Mutational analysis of a minibinder against a BolA family protein

The target is a BolA family transcriptional regulator from Pseudomonadota.

Target sequence: MKAVDIEARISAGLEGAQVSVETDDEHHYFVTVIWTGFEGMAPLARQRAVYATLGDAFATGAVHALALKTWTPDQAK

Starting binder sequence: ALERAREVVEFFREQGGGLESRKERVLILAESELFDLGIPERARRAMIRILRRRLSRATEATFVREVARFYDMVDAYLAADKSGDGEAVIAAQ

Computed backbone of the complex, before any changes:
Amino acid sequence: MKAVDIEARISAGLEGAQVSVETDDEHHYFVTVIWTGFEGMAPLARQRAVYATLGDAFATGAVHALALKTWTPDQAK
Amino acid sequence: ALERAREVVEFFREQGGGLESRKERVLILAESELFDLGIPERARRAMIRILRRRLSRATEATFVREVARFYDMVDAYLAADKSGDGEAVIAAQ
């Protein structure tokens, strides 16, 4: 799965989020999501919200691993 | 702590990936949790170093236990930090 496809799905599900996606092999991804919507969410809930935007990508094997930083704008400073 | 550790481990198990990949995702989540709790950078780095060391030796069978140990350490740190003793908790690990 291409990095732009990961970015597009996350951006579509988390309106207004700033998304950065890096990958060496199009199977393992390093993703940073900066989103005001994370305010008040515990870190695991933030992970769940991002993973939900990807649908069945893990089940199909299109994504093998996704290392995910989930920041509010204040945390990104 | 065990209840929280089970939740975290099961979440990443459901998302898939090998054991080593799931360990790395737990480490990234753990750092985010420490940051969200307002723990100073020096203490966060020390706690993550301890977790990384323990997870490097963890098997599928012991993974949840090591994550539970991490949450126990965090809880102990926060309780002790109220009286200025948080660094001693980390040093005792």

All structures and binding effects described here come from computational prediction rather than measurement.

Under the R4E variant, interaction with the target is predicted to be strongly disfavoured. Arg4, in the binder's first helix, has no consistent target contact in the starting design, yet with glutamate there the binder cannot be placed reliably on the target. The charge reversal may disturb the binder's own helix or its electrostatic match to the target, but the contacts do not explain the loss.

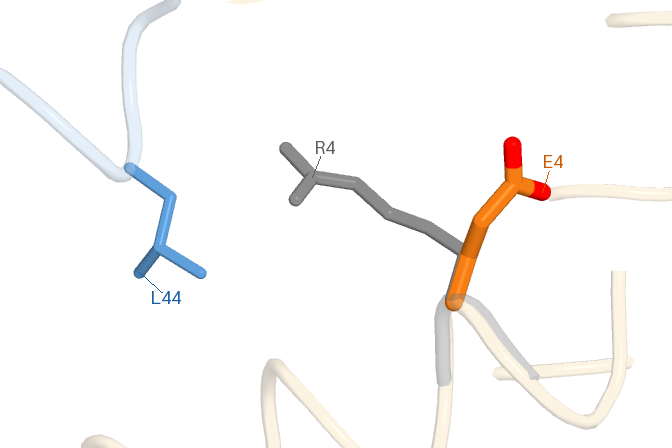
R4E near target Leu44, with the variant overlaid on the earlier pose, the old side chain in gray, the new one in orange and the target in blue. Here and below, any dashes link polar atoms that lie close in one sampled model; a bond that most other predictions lack is treated as absent in the text.

Per the model, binding after S21F moves neither up nor down relative to the running best, still the starting design. Ser21, in the binder's second helix, only grazes target Ala65, whereas phenylalanine lies against target His28, Phe30, Ala65, Leu66 and Ala67. Elsewhere, binder Phe12 takes over from Leu29 in contacting target Gln47, and binder Arg25 trades packing against target Leu66 for a hydrogen bond to its backbone. The broader contact brings no net benefit, and serine is kept.

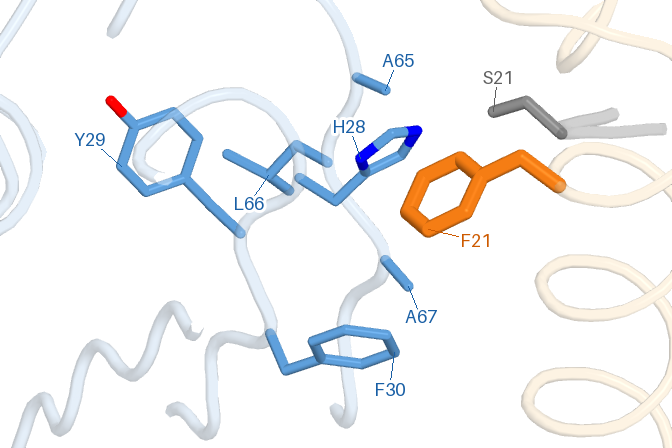
S21F with target His28, Tyr29, Phe30, Ala65, Leu66 and Ala67.

With F35N, the predicted hold of the binder on the target is essentially unchanged. Phe35, in the binder's second helix, rests against target Gln75, while the smaller, polar asparagine finds no lasting partner. This suggests that the ring contributes little to the interface. The mutation is not adopted.

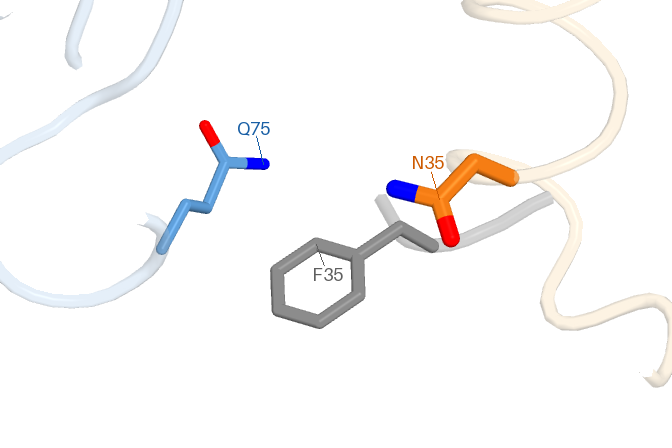
F35N beside target Gln75.

When S32E is modelled, the complex is greatly stabilized. Ser32, in the binder's second helix, contacts only target Pro43. Glutamate reaches further across the target, forming a salt bridge with Arg46, hydrogen bonds with Gln47 and with both the side chain and backbone of Thr70, and packing contacts with Lys69 and Thr70. Binder Ser21 also gains contact with target His64, and binder Arg25 shifts from target Leu66 to Tyr51. Binder Glu7 loses its salt bridge with target Arg48, and binder Phe11 leaves target Gln47. Placing a carboxylate among a positive charge and several hydrogen bond donors probably outweighs these losses. S32E is carried forward as the running best.

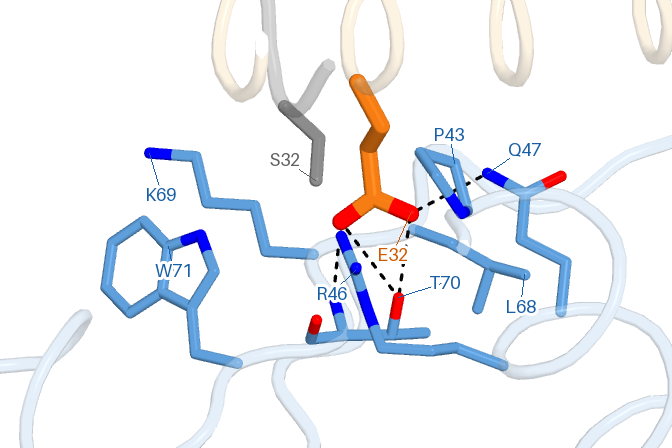
S32E among target Pro43, Arg46, Gln47, Lys69 and Thr70.

Variant F35W, assessed against the target, shows no appreciable change in predicted affinity. In the running best, binder Phe35 merely brushes target Trp71 and Gln75, and the larger indole of tryptophan settles against both. Adding contact here appears to matter as little as removing it, and phenylalanine stays.

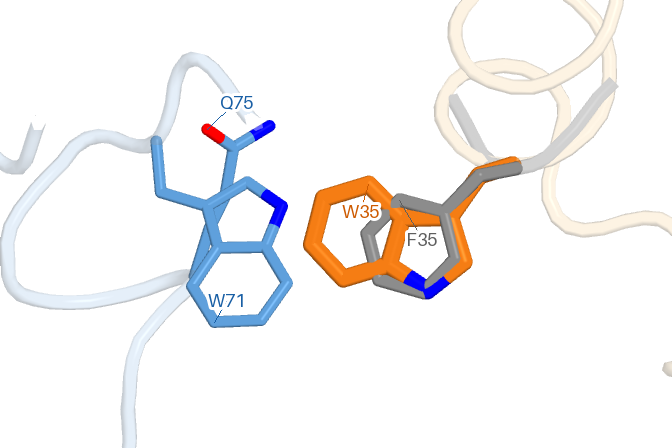
F35W with target Trp71 and Gln75.

Under R25E, the modelled interaction is disfavoured. Arg25, in the binder's second helix, lies against target Tyr51 and Phe58, whose aromatic rings suit its long chain and flat, cationic end. Glutamate replaces this packing with a hydrogen bond to Tyr51. Binder Ser21 also loses its packing and backbone hydrogen bond at target His64, and binder Ile28 leaves target Leu68. Binder Glu7 and Phe11 regain target Arg48 and Gln47, respectively, but this apparently does not compensate. Arginine is retained.

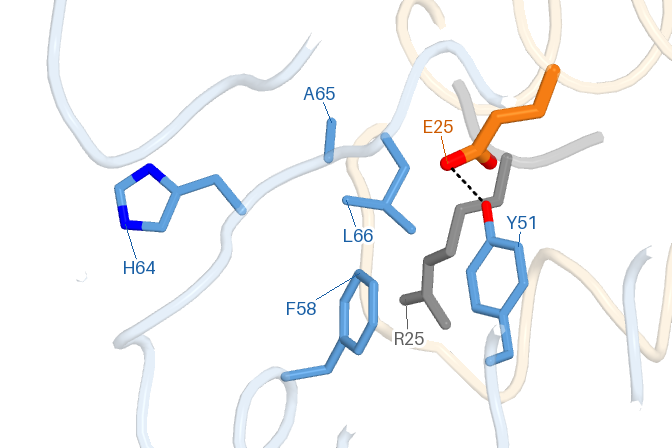
R25E with target Tyr51, Phe58, His64, Ala65 and Leu66.

Computed binding after F35Y stays about level with the running best. Tyrosine adds a hydroxyl to the binder's ring but, like phenylalanine, only skims target Trp71 and Gln75. Together with the asparagine and tryptophan results, this points to a tolerant position at the edge of the interface. The running best is unchanged.

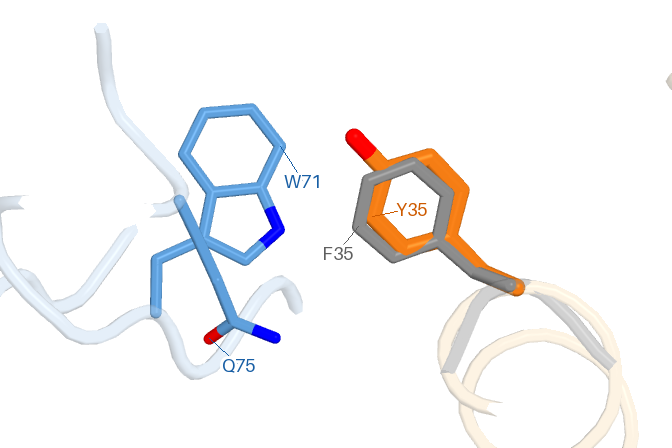
F35Y next to target Trp71 and Gln75.

With F12W, the binder's hold is predicted to loosen. Phe12, in its first helix, sits against target Tyr51, and tryptophan does the same. The difference appears at binder Ser21, which no longer touches target His64 or bonds to its backbone. The bulkier ring may shift the binder enough to break that attachment while gaining no new partner of its own. Phenylalanine is kept.

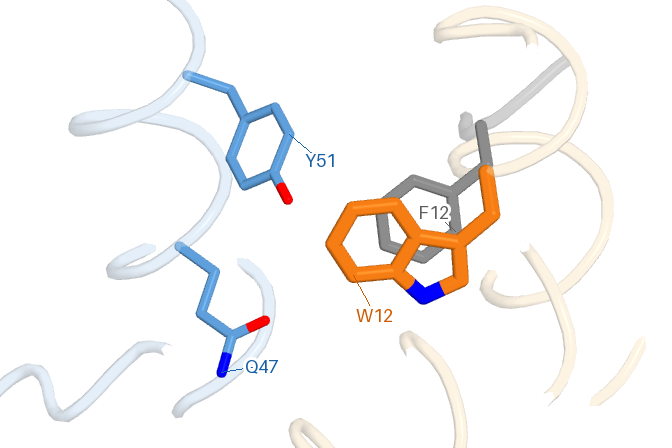
F12W with target Gln47 and Tyr51.

When I28V is modelled, the complex is stabilized. Position 28, in the binder's second helix, faces Ala67 and Leu68 on a target strand, and both side chains contact that pair. Valine keeps the branched, hydrophobic character of isoleucine with one carbon fewer. It may let the helix sit more comfortably against the strand, although the unchanged contacts do not establish a cause. I28V joins S32E in the running best.

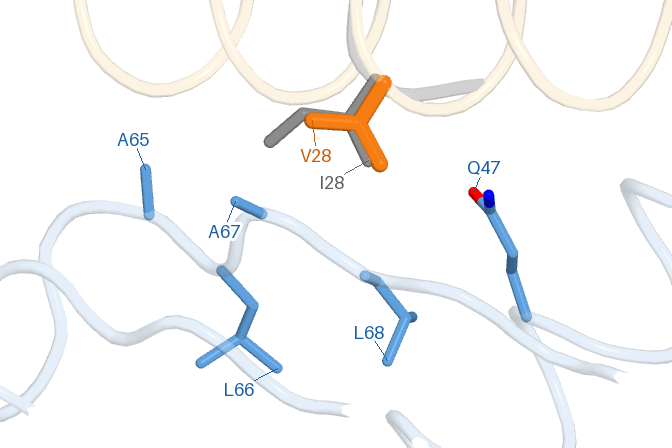
I28V facing target Gln47, Ala65, Leu66, Ala67 and Leu68.

Variant S21A shows a large loss in predicted affinity. Binder Ser21 now nestles against His64 in a target loop and hydrogen bonds to its backbone. Alanine lacks the hydroxyl and scarcely reaches that residue. Target Phe58 also loses its contact with binder Gln15 and its backbone hydrogen bond with binder Gly17. The serine therefore seems to help position this whole region of the binder, and it is retained.

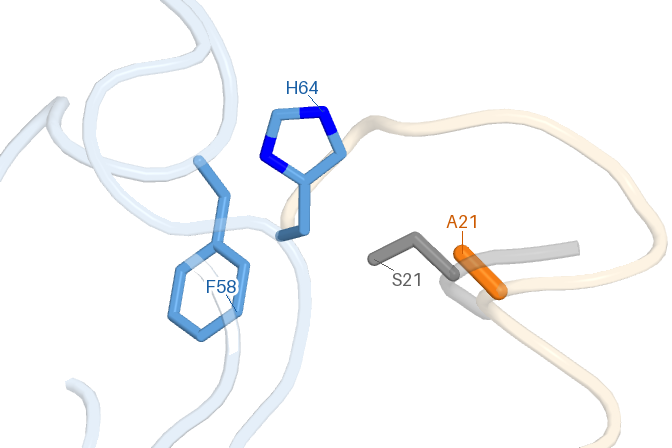
S21A with target Phe58 and His64.

Under D36V, interaction with the target is expected to be strongly disfavoured. Asp36, in the binder's second helix, touches target Pro43, forms a salt bridge with target Arg46 and hydrogen bonds to target Gln75. Nonpolar valine preserves only the proline contact. Binder Glu32 loses its own salt bridge with Arg46 as well, and the backbone bond between binder Gly17 and target Phe58 disappears. The two acidic residues probably act together around the arginine, a role that hydrophobic contact cannot fill. Aspartate stays.

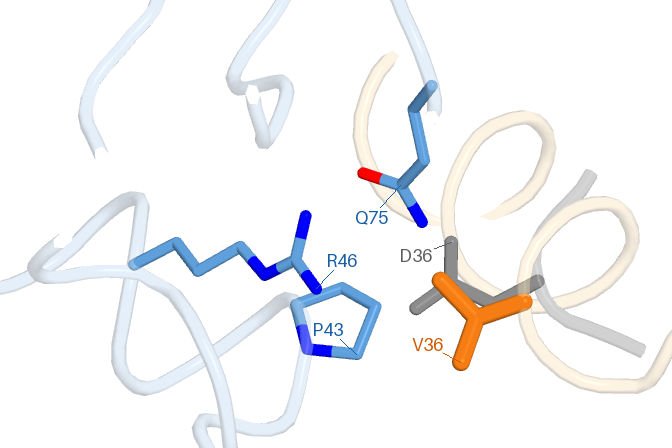
D36V with target Pro43, Arg46 and Gln75.

Per the model, binding after Q15N moves downward from the running best. Gln15, in the binder's first helix, spans target Tyr51 and Phe58. Asparagine carries the same amide on a chain one methylene shorter and contacts only Tyr51. Reach thus appears to matter at this position, and glutamine is kept.

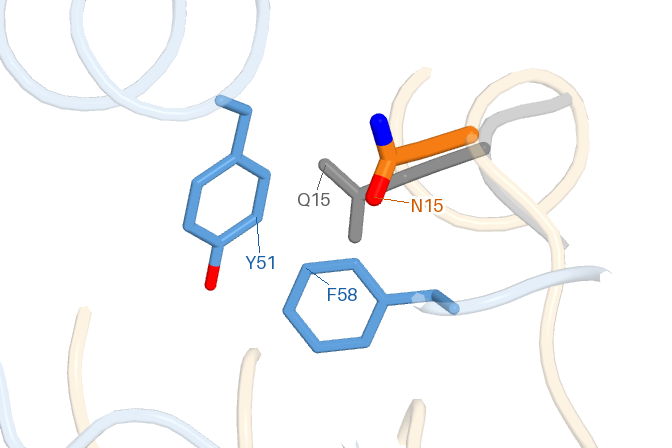
Q15N beside target Tyr51 and Phe58.

With L29I, the predicted hold on the target loosens sharply. Leu29, in the binder's second helix, fits against Pro43, Leu44 and Gln47 on a target helix. Isoleucine is the same size but branches closer to the backbone, and it misses Pro43. Further away, binder Gln15 and Gly17 lose their interactions with target Phe58, and binder Ser21 loses its packing against target His64. The altered shape may change how the entire binder is seated. Leucine is retained.

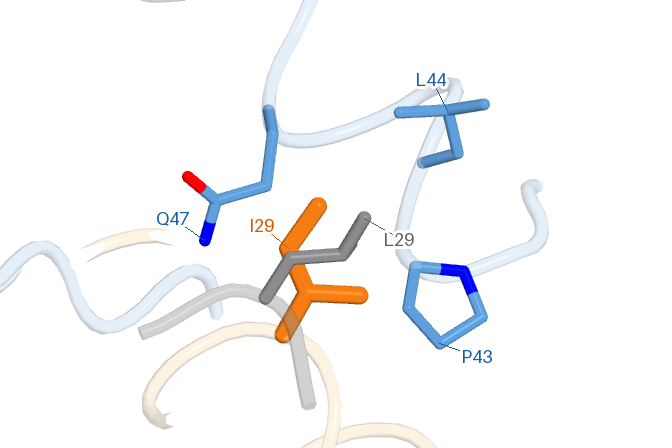
L29I with target Pro43, Leu44 and Gln47.

When E32N is modelled, the complex is destabilized. Asparagine at binder position 32 hydrogen bonds to the backbone of target Leu68 and Thr70. However, it gives up glutamate's other interactions with the target: the salt bridge with Arg46, the side-chain hydrogen bonds with Gln47 and Thr70, and the packing against Pro43, Lys69 and Thr70. As with the original serine, a shorter, neutral side chain seems unable to satisfy this site fully. Glutamate stays.

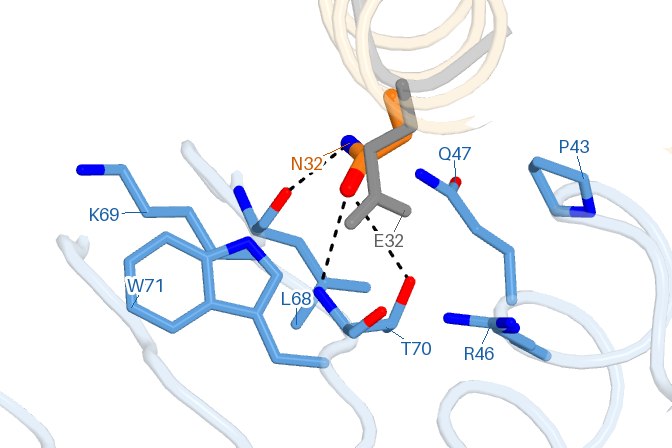
E32N among target Pro43, Arg46, Gln47, Leu68, Lys69 and Thr70.

Variant S21V gives a large loss in computed affinity. Valine's side chain cannot reproduce the binder serine's hydrogen bond to the backbone of target His64, and it makes only glancing contact there. Binder Gln15 and Arg25 both come away from target Tyr51, and binder Gly17 loses its bond to target Phe58. The parallel with alanine supports a specific role for the hydroxyl, and serine is again kept.

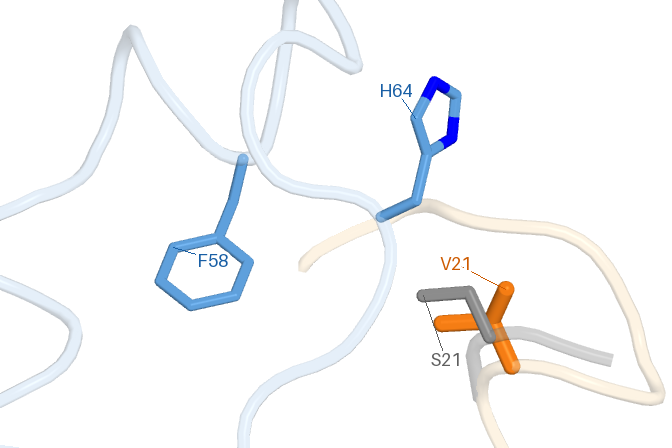
S21V near target Phe58 and His64.

Under G17Y, the predicted interaction is disfavoured. Gly17 lies in the loop between the binder's first two helices, where its backbone hydrogen bonds to that of target Phe58. Tyrosine lacks this bond but engages the target broadly, packing against Tyr51, Phe58 and Ala65 and hydrogen bonding to Tyr51 and the Leu66 backbone. Binder Arg25 also bonds to that backbone. In exchange, binder Gln15 leaves target Phe58 and binder Ser21 detaches from target His64. The ring seems to displace interactions worth more than those it adds, so glycine remains.

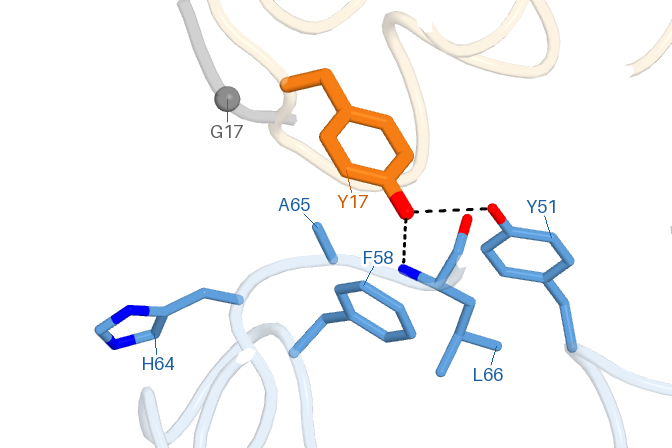
G17Y with target Tyr51, Phe58, His64, Ala65 and Leu66, the old binder overlaid on the new pose.

Modelled binding after S21Y moves downward relative to the running best. The binder's new tyrosine leans on target Phe58 and His64 and hydrogen bonds to the backbone of target Val63 instead of His64. Binder Gln15 loses target Tyr51 and Phe58, and binder Gly17 loses its backbone bond. The substitute contacts may explain why the penalty is smaller than for alanine or valine. The similarly bulky phenylalanine is neutral in the starting design, but there serine has no bond to His64 to lose. S21Y is not adopted.

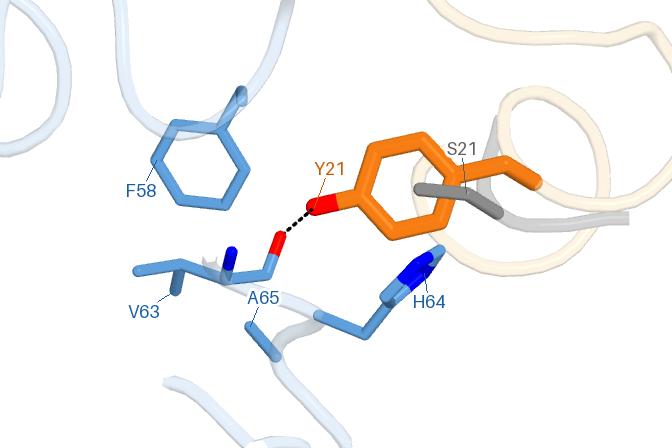
S21Y with target Phe58, Val63, His64 and Ala65.

The best design overall is I28V/S32E. It is predicted to bind far better than the starting design, and its interface is modelled with confidence.

Final binder sequence: ALERAREVVEFFREQGGGLESRKERVLVLAEEELFDLGIPERARRAMIRILRRRLSRATEATFVREVARFYDMVDAYLAADKSGDGEAVIAAQ

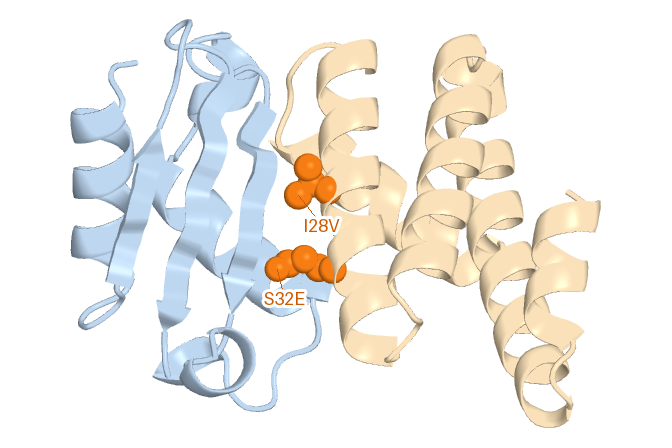
The whole final complex, with the target in pale blue, the binder in pale orange and the side chains introduced by I28V/S32E as orange spheres.

The predictions favour a binder that meets target Arg46 with acidic side chains. Glutamate at binder position 32 supplies both the charge and the reach to engage target Gln47 and Thr70, while aspartate at 36 shares the arginine and bonds to target Gln75. Nearby hydrophobic positions are sensitive to shape: leucine is preferred at 29, against target Pro43, Leu44 and Gln47, and valine at 28, against target Ala67 and Leu68. Isoleucine fares worse at both.

Around target Tyr51 and Phe58, the favoured binder residues are Phe12, Gln15 and Arg25, with Gly17 and Ser21 securing hydrogen bonds to the target backbone at Phe58 and His64. Binder Arg4, Glu7 and Phe11 cover target Leu44 in the final design, although only position 4 is probed by mutation. Position 35 accepts a small amide or a large ring with little effect. The predictions argue against reversing the charge at 4 or 25, removing the acid at 32 or 36, shortening 15, enlarging 12 or 17, and replacing Ser21 once its hydrogen bond is in place. Across these variants, added aromatic contact brings no predicted gain, and the improvements come from a well-placed charge and a small reduction in side-chain size.